A glutamate projects from the last helix of the target, the ribonuclease P protein component from Cytophagales, and both chains of the starting antibody Fv meet it.

Target: MKFGFPVTERLKSKKIIQSLFPKGKDAFVYPIKVKYILHPTPSNTPPQVLFTVPKRTFKRAVDRNAIKRLLKEAYRLNKHLLHDEAGSYKIAYIAFVYIAKEKLPFDTIERKTISVFERLKG

Starting design: VH: QVQLVQSGAEVKKPGASVKVSCKASGYIFTYYAIHWVRQAPGQGLEWMGRINPKNGGTKYAPRLQDRVTMTRDTSTSTVYMELSSLRSEDTAVYYCARSYVKLPVMQYWGQGTTVTVSS VL: DVVMTQSPLSLPVTLGQPASISCKSSQSLVNKKGYTFLNWFQQRPGQSPRRLIYEVDIRFSGVPDRFSGSGSGTDFTLKISRVEAEDVGVYYCMQILDGIGTFGQGTRLEIK

Modelled complex:
């Protein structure tokens, strides 16, 4: 089981990010909202992922970075749930948006990340 | 496509044991837990236990823990449920069901295996 | 053991009308980490159970939005906003507190 989070899985393209939020599909399980775009056909290319914590709800960078680390860790440990038995992925690009007004425990964030993944399988 | 295919119907005498298999396909076997649930004729569902195929760890319903054993074979992607010291009230359909390990939900169910314990 | 009590046990409903099924637990289902693992299943006649709702109110993929779950603590409800003919069957709630599961008795939904 691979738990890495290599650079190739980090969504950095400004053009893709700009289209993702207005045109991407939605899924939501509190405290996690996702915006995502599917591959045209399932691909061996893993999703490129972005994590955001709104500055409006968490003013201090240290707090936003702490929450991003929890989101990244929950994703890293559970992203294997996003591929099928052939190792193919449906999702090309995905952004995670943290919408709670408080720092939630890692176990809660991890459980809700798995729950969002269940929504994405439909 | 996720599938759980169970072994065929069994007829047993009181005092015997039964071992039901559940073969998984369409997903990576060690990534998910398997639960066992039974349903006596005309009755509701009864949870029996679950196994994590990655490490073989089990949890059993307290009223059955002395008689039930769950095992797995990762090379064949198969889970087994063995119930010993059978009684007539163990007559039921036995189901396996897949769940996330860290989020205990039962997503996909096998077709069921009828076990009849004749007195 | 946590006891799950459903009501009603038999629920005749006119097509197109709403249905509501109650599930009550003998103790709070909020675990030590603050989670509530309360699930709902549907069993159509002659079939294996199938998933509907998990964690109180989250629909599984492919479950119609006429199904909704709610509740907290010890009291939980499954609602069907407009019953369709395909909804006939038995509905079960199930809890998993500390890794030990128990089901409610089931509620048989029938079209009258």
């Amino acid at each position: 089981m691979k738990f890495g989070f290599p650079v190739t899985e980090r969504l950095k393209s400004k053009k893709i990010i700009q289209s993702l939020f207005p045109k991407g599909k939605d899924a939501f399980v509190y405290p996690i909202k996702v915006k995502y775009i599917l591959h045209p056909t399932p691909s061996n290319t893993p999703p490129q992922v972005l994590f955001t914590v709104p500055k409006r709800t968490f003013k201090r960078a240290v707090d936003r970075n702490a929450i991003k680390r929890l989101l990244k860790e929950a994703y890293r440990l559970n992203k294997h749930l996003l591929h099928d038995e052939a190792g193919s992925y449906k999702i090309a690009y995905i952004a995670f948006v943290y919408i709670a007004k408080e720092k939630l425990p890692f176990d809660t964030i991890e459980r809700k990340t798995i729950s969002v993944f269940e929504r994405l399988k439909g | 496509q996720v599938q759980l295919v169970q072994s065929g119907a069994e007829v047993k005498k009181p005092g015997a044991s039964v071992k039901v298999s559940c073969k998984a396909s369409g997903y990576i076997f060690t990534y998910y837990a398997i639960h066992w649930v039974r349903q006596a004729p005309g009755q509701g569902l009864e949870w029996m236990g679950r196994i994590n195929p990655k490490n073989g760890g089990t949890k059993y319903a307290p009223r059955l823990q002395d008689r039930v054993t769950m095992t797995r074979d990762t090379s064949t992607s198969t889970v087994y449920m063995e119930l010993s010291s059978l009684r007539s009230e163990d007559t039921a359909v036995y189901y396996c069901a897949r769940s996330y390990v860290k989020l205990p939900v039962m997503q996909y169910w096998g077709q069921g295996t009828t076990v009849t314990v004749s007195s | 053991d946590v006891v799950m009590t459903q009501s009603p046990l038999s629920l005749p409903v006119t097509l197109g009308q709403p249905a509501s099924i109650s599930c009550k637990s003998s103790q709070s289902l909020v675990n030590k980490k603050g989670y509530t693992f309360l699930n709902w299943f549907q069993q159509r006649p002659g079939q294996s159970p199938r998933r509907l709702i998990y964690e109180v109110d989250i629909r599984f993929s492919g479950v119609p939005d006429r199904f909704s779950g709610s509740g907290s603590g010890t009291d939980f409800t499954l609602k069907i906003s407009r019953v369709e003919a395909e909804d006939v069957g038995v509905y079960y709630c199930m809890q998993i507190l500390d890794g030990i599961g128990t089901f409610g008795q089931g509620t048989r939904l029938e079209i009258k």

That residue is Glu118, and its helix also carries Glu110, Arg111 and Ile114. Antibody residues are marked heavy or light and numbered sequentially along each chain; unmarked residues belong to the target. Every structure here, and every gain, loss or tie, is computed rather than measured.

## Variant 1: heavy Val105→Ile

As a result of heavy Val105→Ile, predicted affinity increases. The CDR-H3 valine has no stable contact, whereas isoleucine rests against Glu118, probably because its extra carbon closes a gap. This becomes the working design.

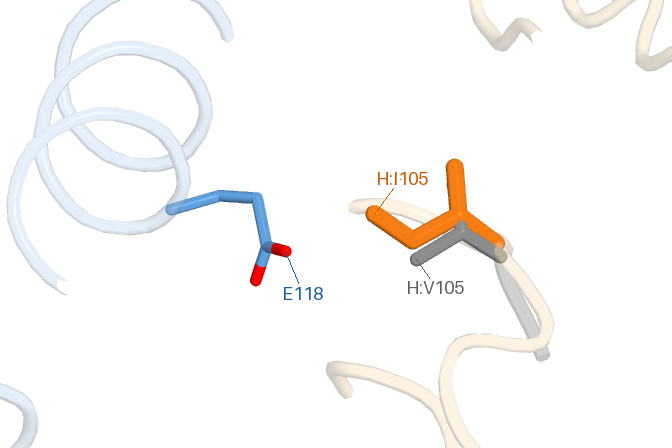
Heavy Val105→Ile beside Glu118, with the old side chain gray, the new one orange and target residues blue. The close-ups each come from a single predicted structure, whose polar contacts are dashed; only those that persist from model to model count as bonds in the text.

## Variant 2: heavy Lys102→Tyr

After heavy Lys102→Tyr, the binder is predicted to hold on far more loosely than the working design does. The CDR-H3 lysine forms a salt bridge with Glu110 and touches Ile114. With tyrosine, the complex cannot be modelled reliably, so blaming the lost charge is an inference. Lysine stays.

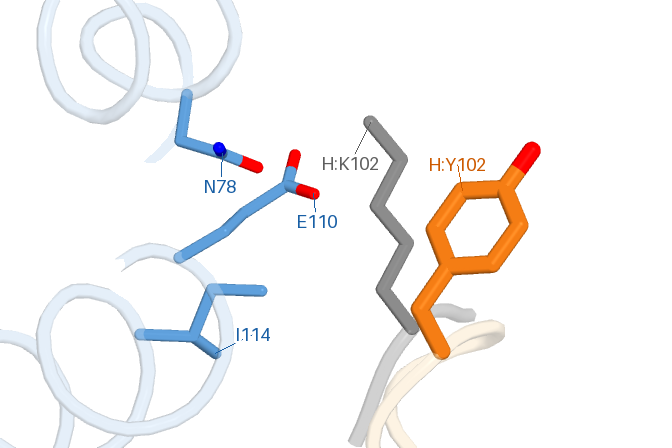
Heavy Lys102→Tyr with Asn78, Glu110 and Ile114.

## Variant 3: heavy Gly26→Arg + heavy Lys54→Arg

Carrying both substitutions, the binder is expected to attach more firmly. In CDR-H1, heavy Arg26 lies against loop residue Glu85, which glycine only grazes. In CDR-H2, heavy Arg54 brushes Met1, where lysine has no lasting partner. Elsewhere, heavy Tyr31 gains a hydrogen bond to His83. This comparison cannot divide the credit, and both arginines are carried forward.

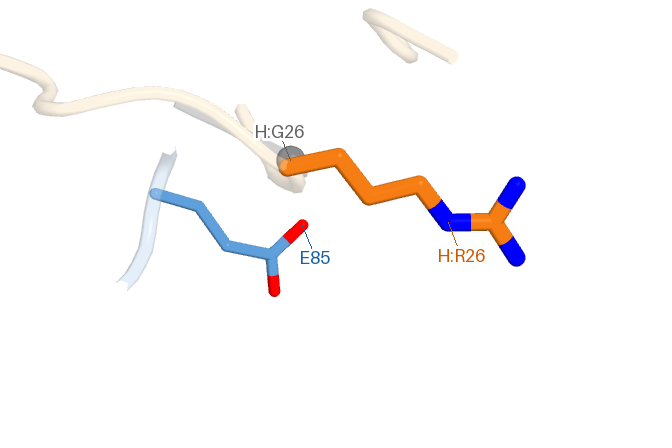
Heavy Gly26→Arg beside Glu85.

## Variant 4: heavy Gln107→His + light Ser61→Tyr

Once this pair is introduced, the modelled interaction weakens. In CDR-H3, histidine preserves glutamine's hydrogen bond to Glu118; in CDR-L2, tyrosine meets Gly122 as serine does. Heavy Tyr31 loses its bond to His83, but other contacts appear, leaving no clear cause. Neither substitution is kept.

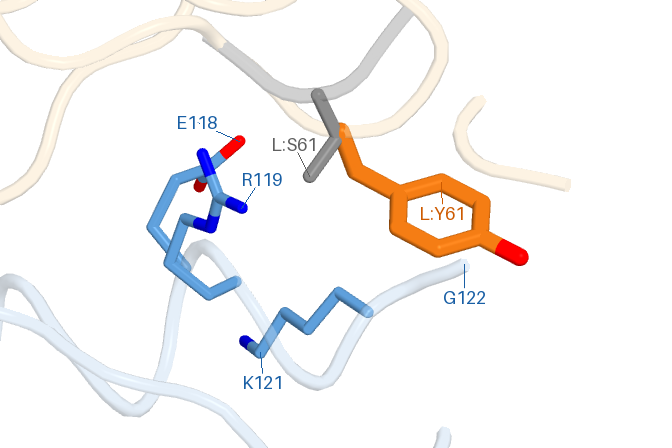
Light Ser61→Tyr with Glu118, Arg119, Lys121 and Gly122.

## Variant 5: heavy Tyr32→Asn

As a result of heavy Tyr32→Asn, computed affinity decreases. The CDR-H1 tyrosine covers Leu81 and hydrogen-bonds to Lys121. Asparagine seems too short for either role, and new contacts nearby with Glu85 and Ala86 apparently cannot compensate. Tyrosine stays.

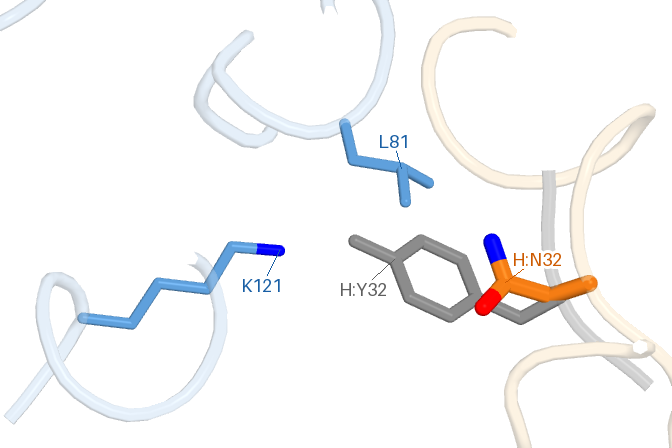
Heavy Tyr32→Asn with Leu81 and Lys121.

## Variant 6: light Phe37→Thr

After light Phe37→Thr, the binder is predicted to hold on more tightly than the working design does. The CDR-L1 phenylalanine leans on Arg111, while threonine hydrogen-bonds to it. A small hydroxyl-bearing side chain may suit arginine's polar tip better than a bulky ring does here. Threonine joins the working design.

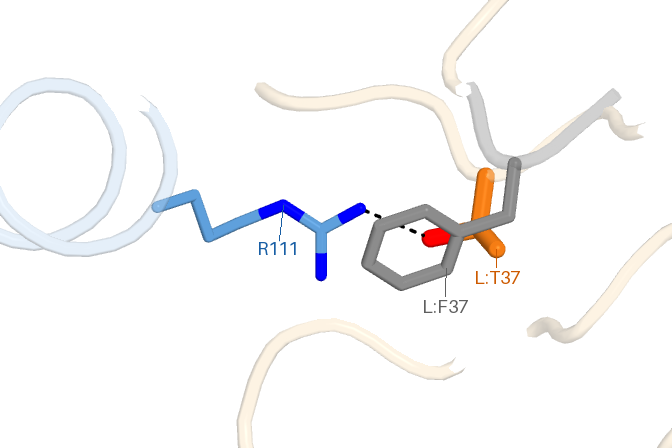
Light Phe37→Thr beside Arg111.

## Variant 7: heavy Tyr100→Asp

Carrying heavy Tyr100→Asp, the binder is expected to attach far less firmly. The CDR-H3 tyrosine spans Leu81, Ile114 and Glu118, hydrogen-bonding to the last. Aspartate retains only Ile114, and probably pays for bringing negative charge near a glutamate and a hydrophobic patch. It is discarded.

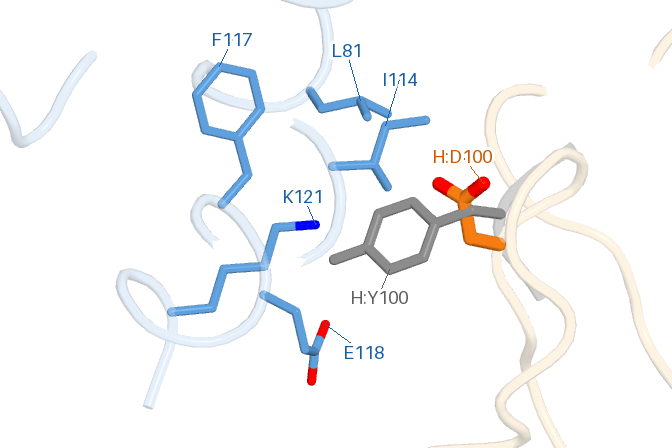
Heavy Tyr100→Asp with Leu81, Ile114 and Glu118.

## Variant 8: heavy Arg26→Gly

Once heavy Arg26→Gly is introduced, the modelled interaction persists essentially unaltered. In this background, arginine and glycine alike only skim Glu85. That hints that heavy Arg54 matters more in variant 3, although its faint contact does not explain why. The working design keeps heavy Arg26.

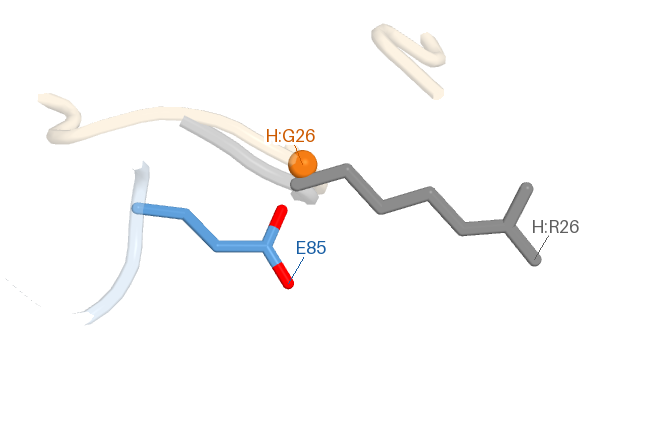
Heavy Arg26→Gly beside Glu85.

## Variant 9: heavy Arg26→Gly + light Thr37→Asp

As a result of these substitutions, predicted affinity decreases. The glycine still skims Glu85 and is neutral alone, which implicates the aspartate, even though it replaces threonine's hydrogen bond to Arg111 with a salt bridge. Light Glu55 already pairs with Arg111, so another acid may not repay the cost of shedding its water. Neither is kept.

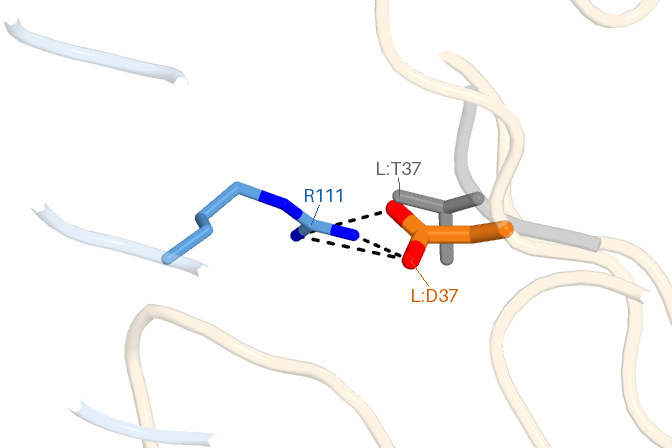
Light Thr37→Asp beside Arg111.

## Variant 10: heavy Pro104→Asn

After heavy Pro104→Asn, the modelled binder holds on more loosely than the working design does. Proline only grazes Arg111, and asparagine finds no stable partner, yet heavy Tyr100 and heavy Gln107 lose their hydrogen bonds to Glu118. Proline's rigidity probably shapes CDR-H3 and positions these neighbours. It stays.

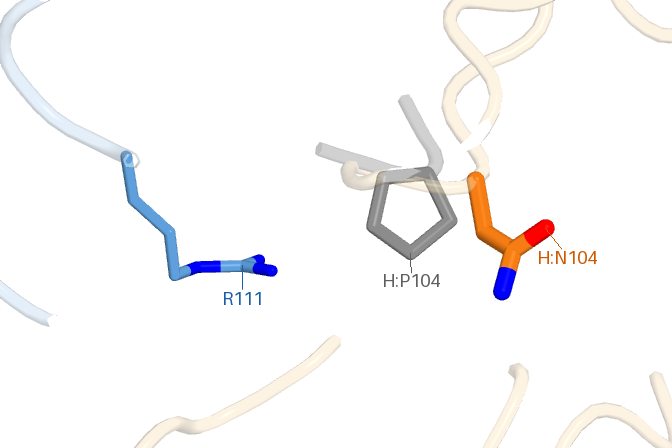
Heavy Pro104→Asn beside Arg111.

## Variant 11: heavy Arg26→Lys + light Lys33→Tyr

Carrying this pair, the binder is expected to attach with about equal firmness. Heavy Lys26 remains marginal at Glu85. In CDR-L1, tyrosine keeps lysine's contact with Asp107 and adds Pro105 and a backbone hydrogen bond to Thr108. Losses elsewhere, including light Tyr54's bond to Ser115, may offset this. The working design is unchanged.

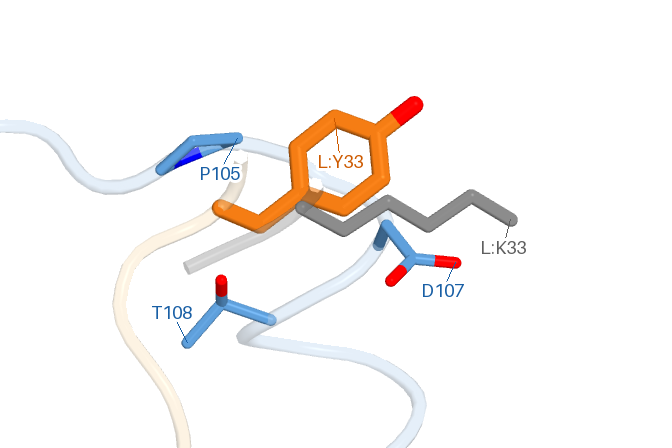
Light Lys33→Tyr with Pro105, Asp107 and Thr108, the old binder overlaid on the new pose.

## Variant 12: heavy Tyr100→Ile + heavy Lys102→Glu

Once these substitutions are introduced, the predicted interaction weakens sharply. No dependable bound structure emerges. Isoleucine lacks the hydroxyl that bonds to Glu118, and glutamate might repel lysine's partner Glu110, but their effects cannot be separated. Both are dropped.

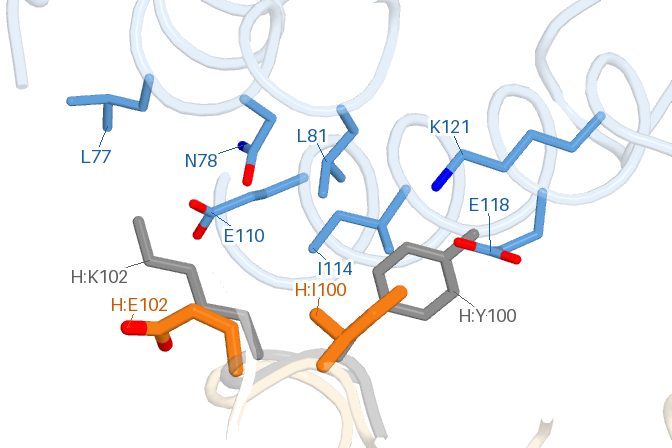
Heavy Tyr100→Ile + heavy Lys102→Glu with Leu81, Glu110, Ile114 and Glu118.

## Variant 13: heavy Tyr31→Asn + heavy Tyr100→Met

As a result of this pair, computed affinity falls steeply. In CDR-H1, heavy Tyr31 lies against Met1, His80 and His83, whereas asparagine scarcely reaches His80. Methionine retains packing with Ile114 and Glu118 but loses Leu81 and the hydrogen bond. Either substitution could dominate, and both tyrosines stay.

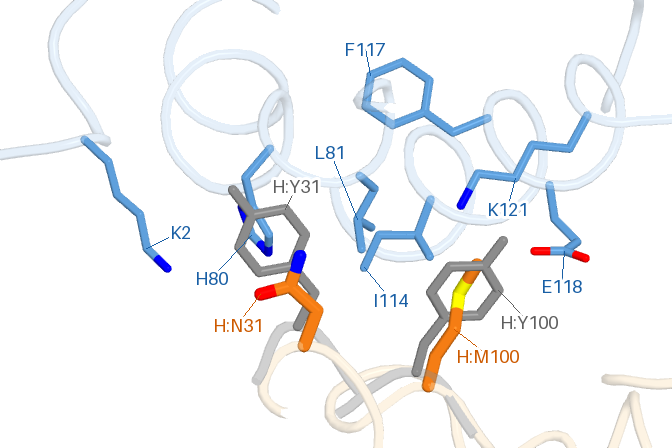
Heavy Tyr31→Asn + heavy Tyr100→Met with His80, Leu81, Ile114 and Glu118.

## Variant 14: heavy Leu103→Phe

After heavy Leu103→Phe, the binder's predicted hold is far looser than the working design's. The CDR-H3 leucine fits among Arg111, Ile114 and Ser115. Phenylalanine trades Ser115 for Glu110, and light Tyr35 loses Asp107. Both side chains are hydrophobic, so size or shape is the likely problem. Leucine stays.

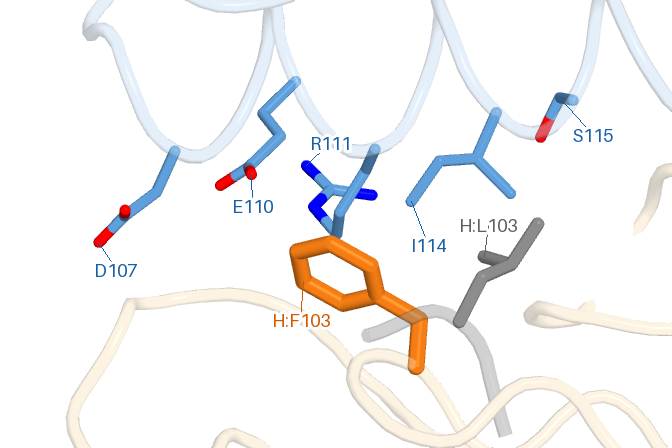
Heavy Leu103→Phe with Glu110, Arg111, Ile114 and Ser115.

## Variant 15: light Ile58→Gln

Carrying light Ile58→Gln, the binder is expected to attach less firmly. The CDR-L2 isoleucine brushes Val29, Lys112, Ser115 and Arg119. Glutamine hydrogen-bonds to Arg119, but light Arg59 loses its backbone bond there, and heavy Tyr31 its bond to His83. The new bond may simply displace a better one. Isoleucine stays.

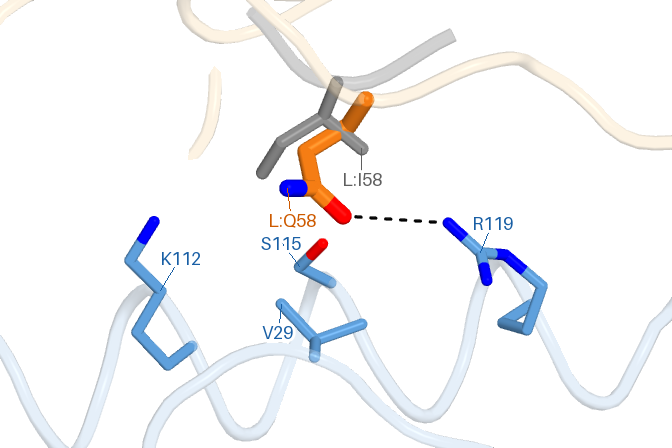
Light Ile58→Gln with Val29, Lys112, Ser115 and Arg119.

## Variant 16: heavy Tyr100→His

Once heavy Tyr100→His is introduced, the modelled interaction weakens. Histidine keeps Ile114 and the hydrogen bond to Glu118 but no longer reaches Leu81. Retaining a ring and that bond may explain why the loss is milder than with aspartate. Tyrosine stays.

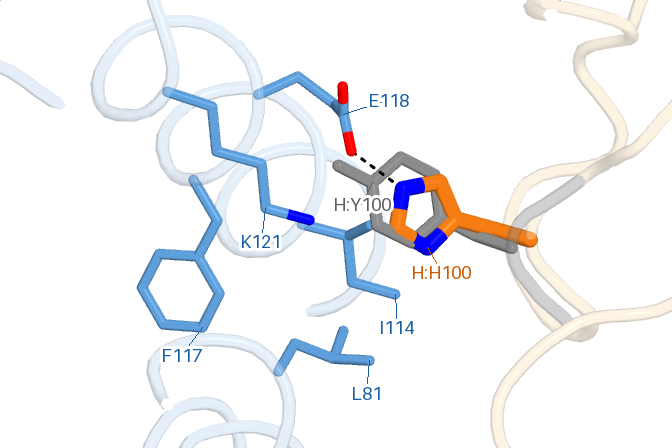
Heavy Tyr100→His with Leu81, Ile114 and Glu118.

## Variant 17: heavy Tyr31→Arg

As a result of heavy Tyr31→Arg, predicted affinity decreases greatly. Arginine keeps His80 and reaches Phe3, but gives up Met1 and both packing and hydrogen bonding with His83. A flexible, charged chain appears to replace the flat ring poorly, and it is not kept.

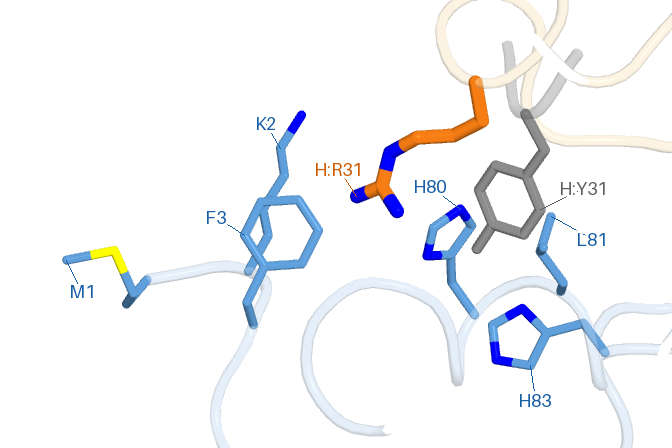
Heavy Tyr31→Arg with Met1, Phe3, His80 and His83.

## What the target wants

The best design overall carries heavy Gly26→Arg + heavy Lys54→Arg + heavy Val105→Ile + light Phe37→Thr. Its interface is modelled with confidence, and its predicted binding is far better than the starting design's.

Final design: VH: QVQLVQSGAEVKKPGASVKVSCKASRYIFTYYAIHWVRQAPGQGLEWMGRINPRNGGTKYAPRLQDRVTMTRDTSTSTVYMELSSLRSEDTAVYYCARSYVKLPIMQYWGQGTTVTVSS VL: DVVMTQSPLSLPVTLGQPASISCKSSQSLVNKKGYTTLNWFQQRPGQSPRRLIYEVDIRFSGVPDRFSGSGSGTDFTLKISRVEAEDVGVYYCMQILDGIGTFGQGTRLEIK

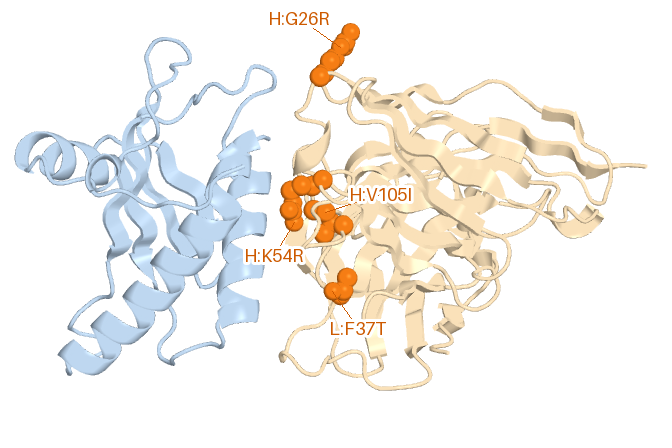
The final complex, with the target pale blue, the binder pale orange and side chains that differ from the start as orange spheres.

The predictions favor a CDR-H3 closely fitted to the target's last helix. Heavy Tyr100 spans Leu81 and Ile114 while bonding to Glu118, heavy Lys102 offers Glu110 a positive charge, and heavy Leu103 and heavy Ile105 supply aliphatic packing, with heavy Pro104 probably bracing the loop. On one flank, they favor tyrosines at heavy 31 and 32, against His80, Leu81 and His83. On the other, they favor a small, neutral hydrogen-bonding side chain at light 37, facing Arg111. Heavy 26 and light 33 appear more tolerant.

They disfavor replacing those heavy-chain tyrosines, removing the positive charge at heavy 102, putting a bulky ring at heavy 103, and placing an acid at heavy 100 or light 37. A new salt bridge or hydrogen bond does not by itself raise predicted affinity, so each must be weighed against what it displaces.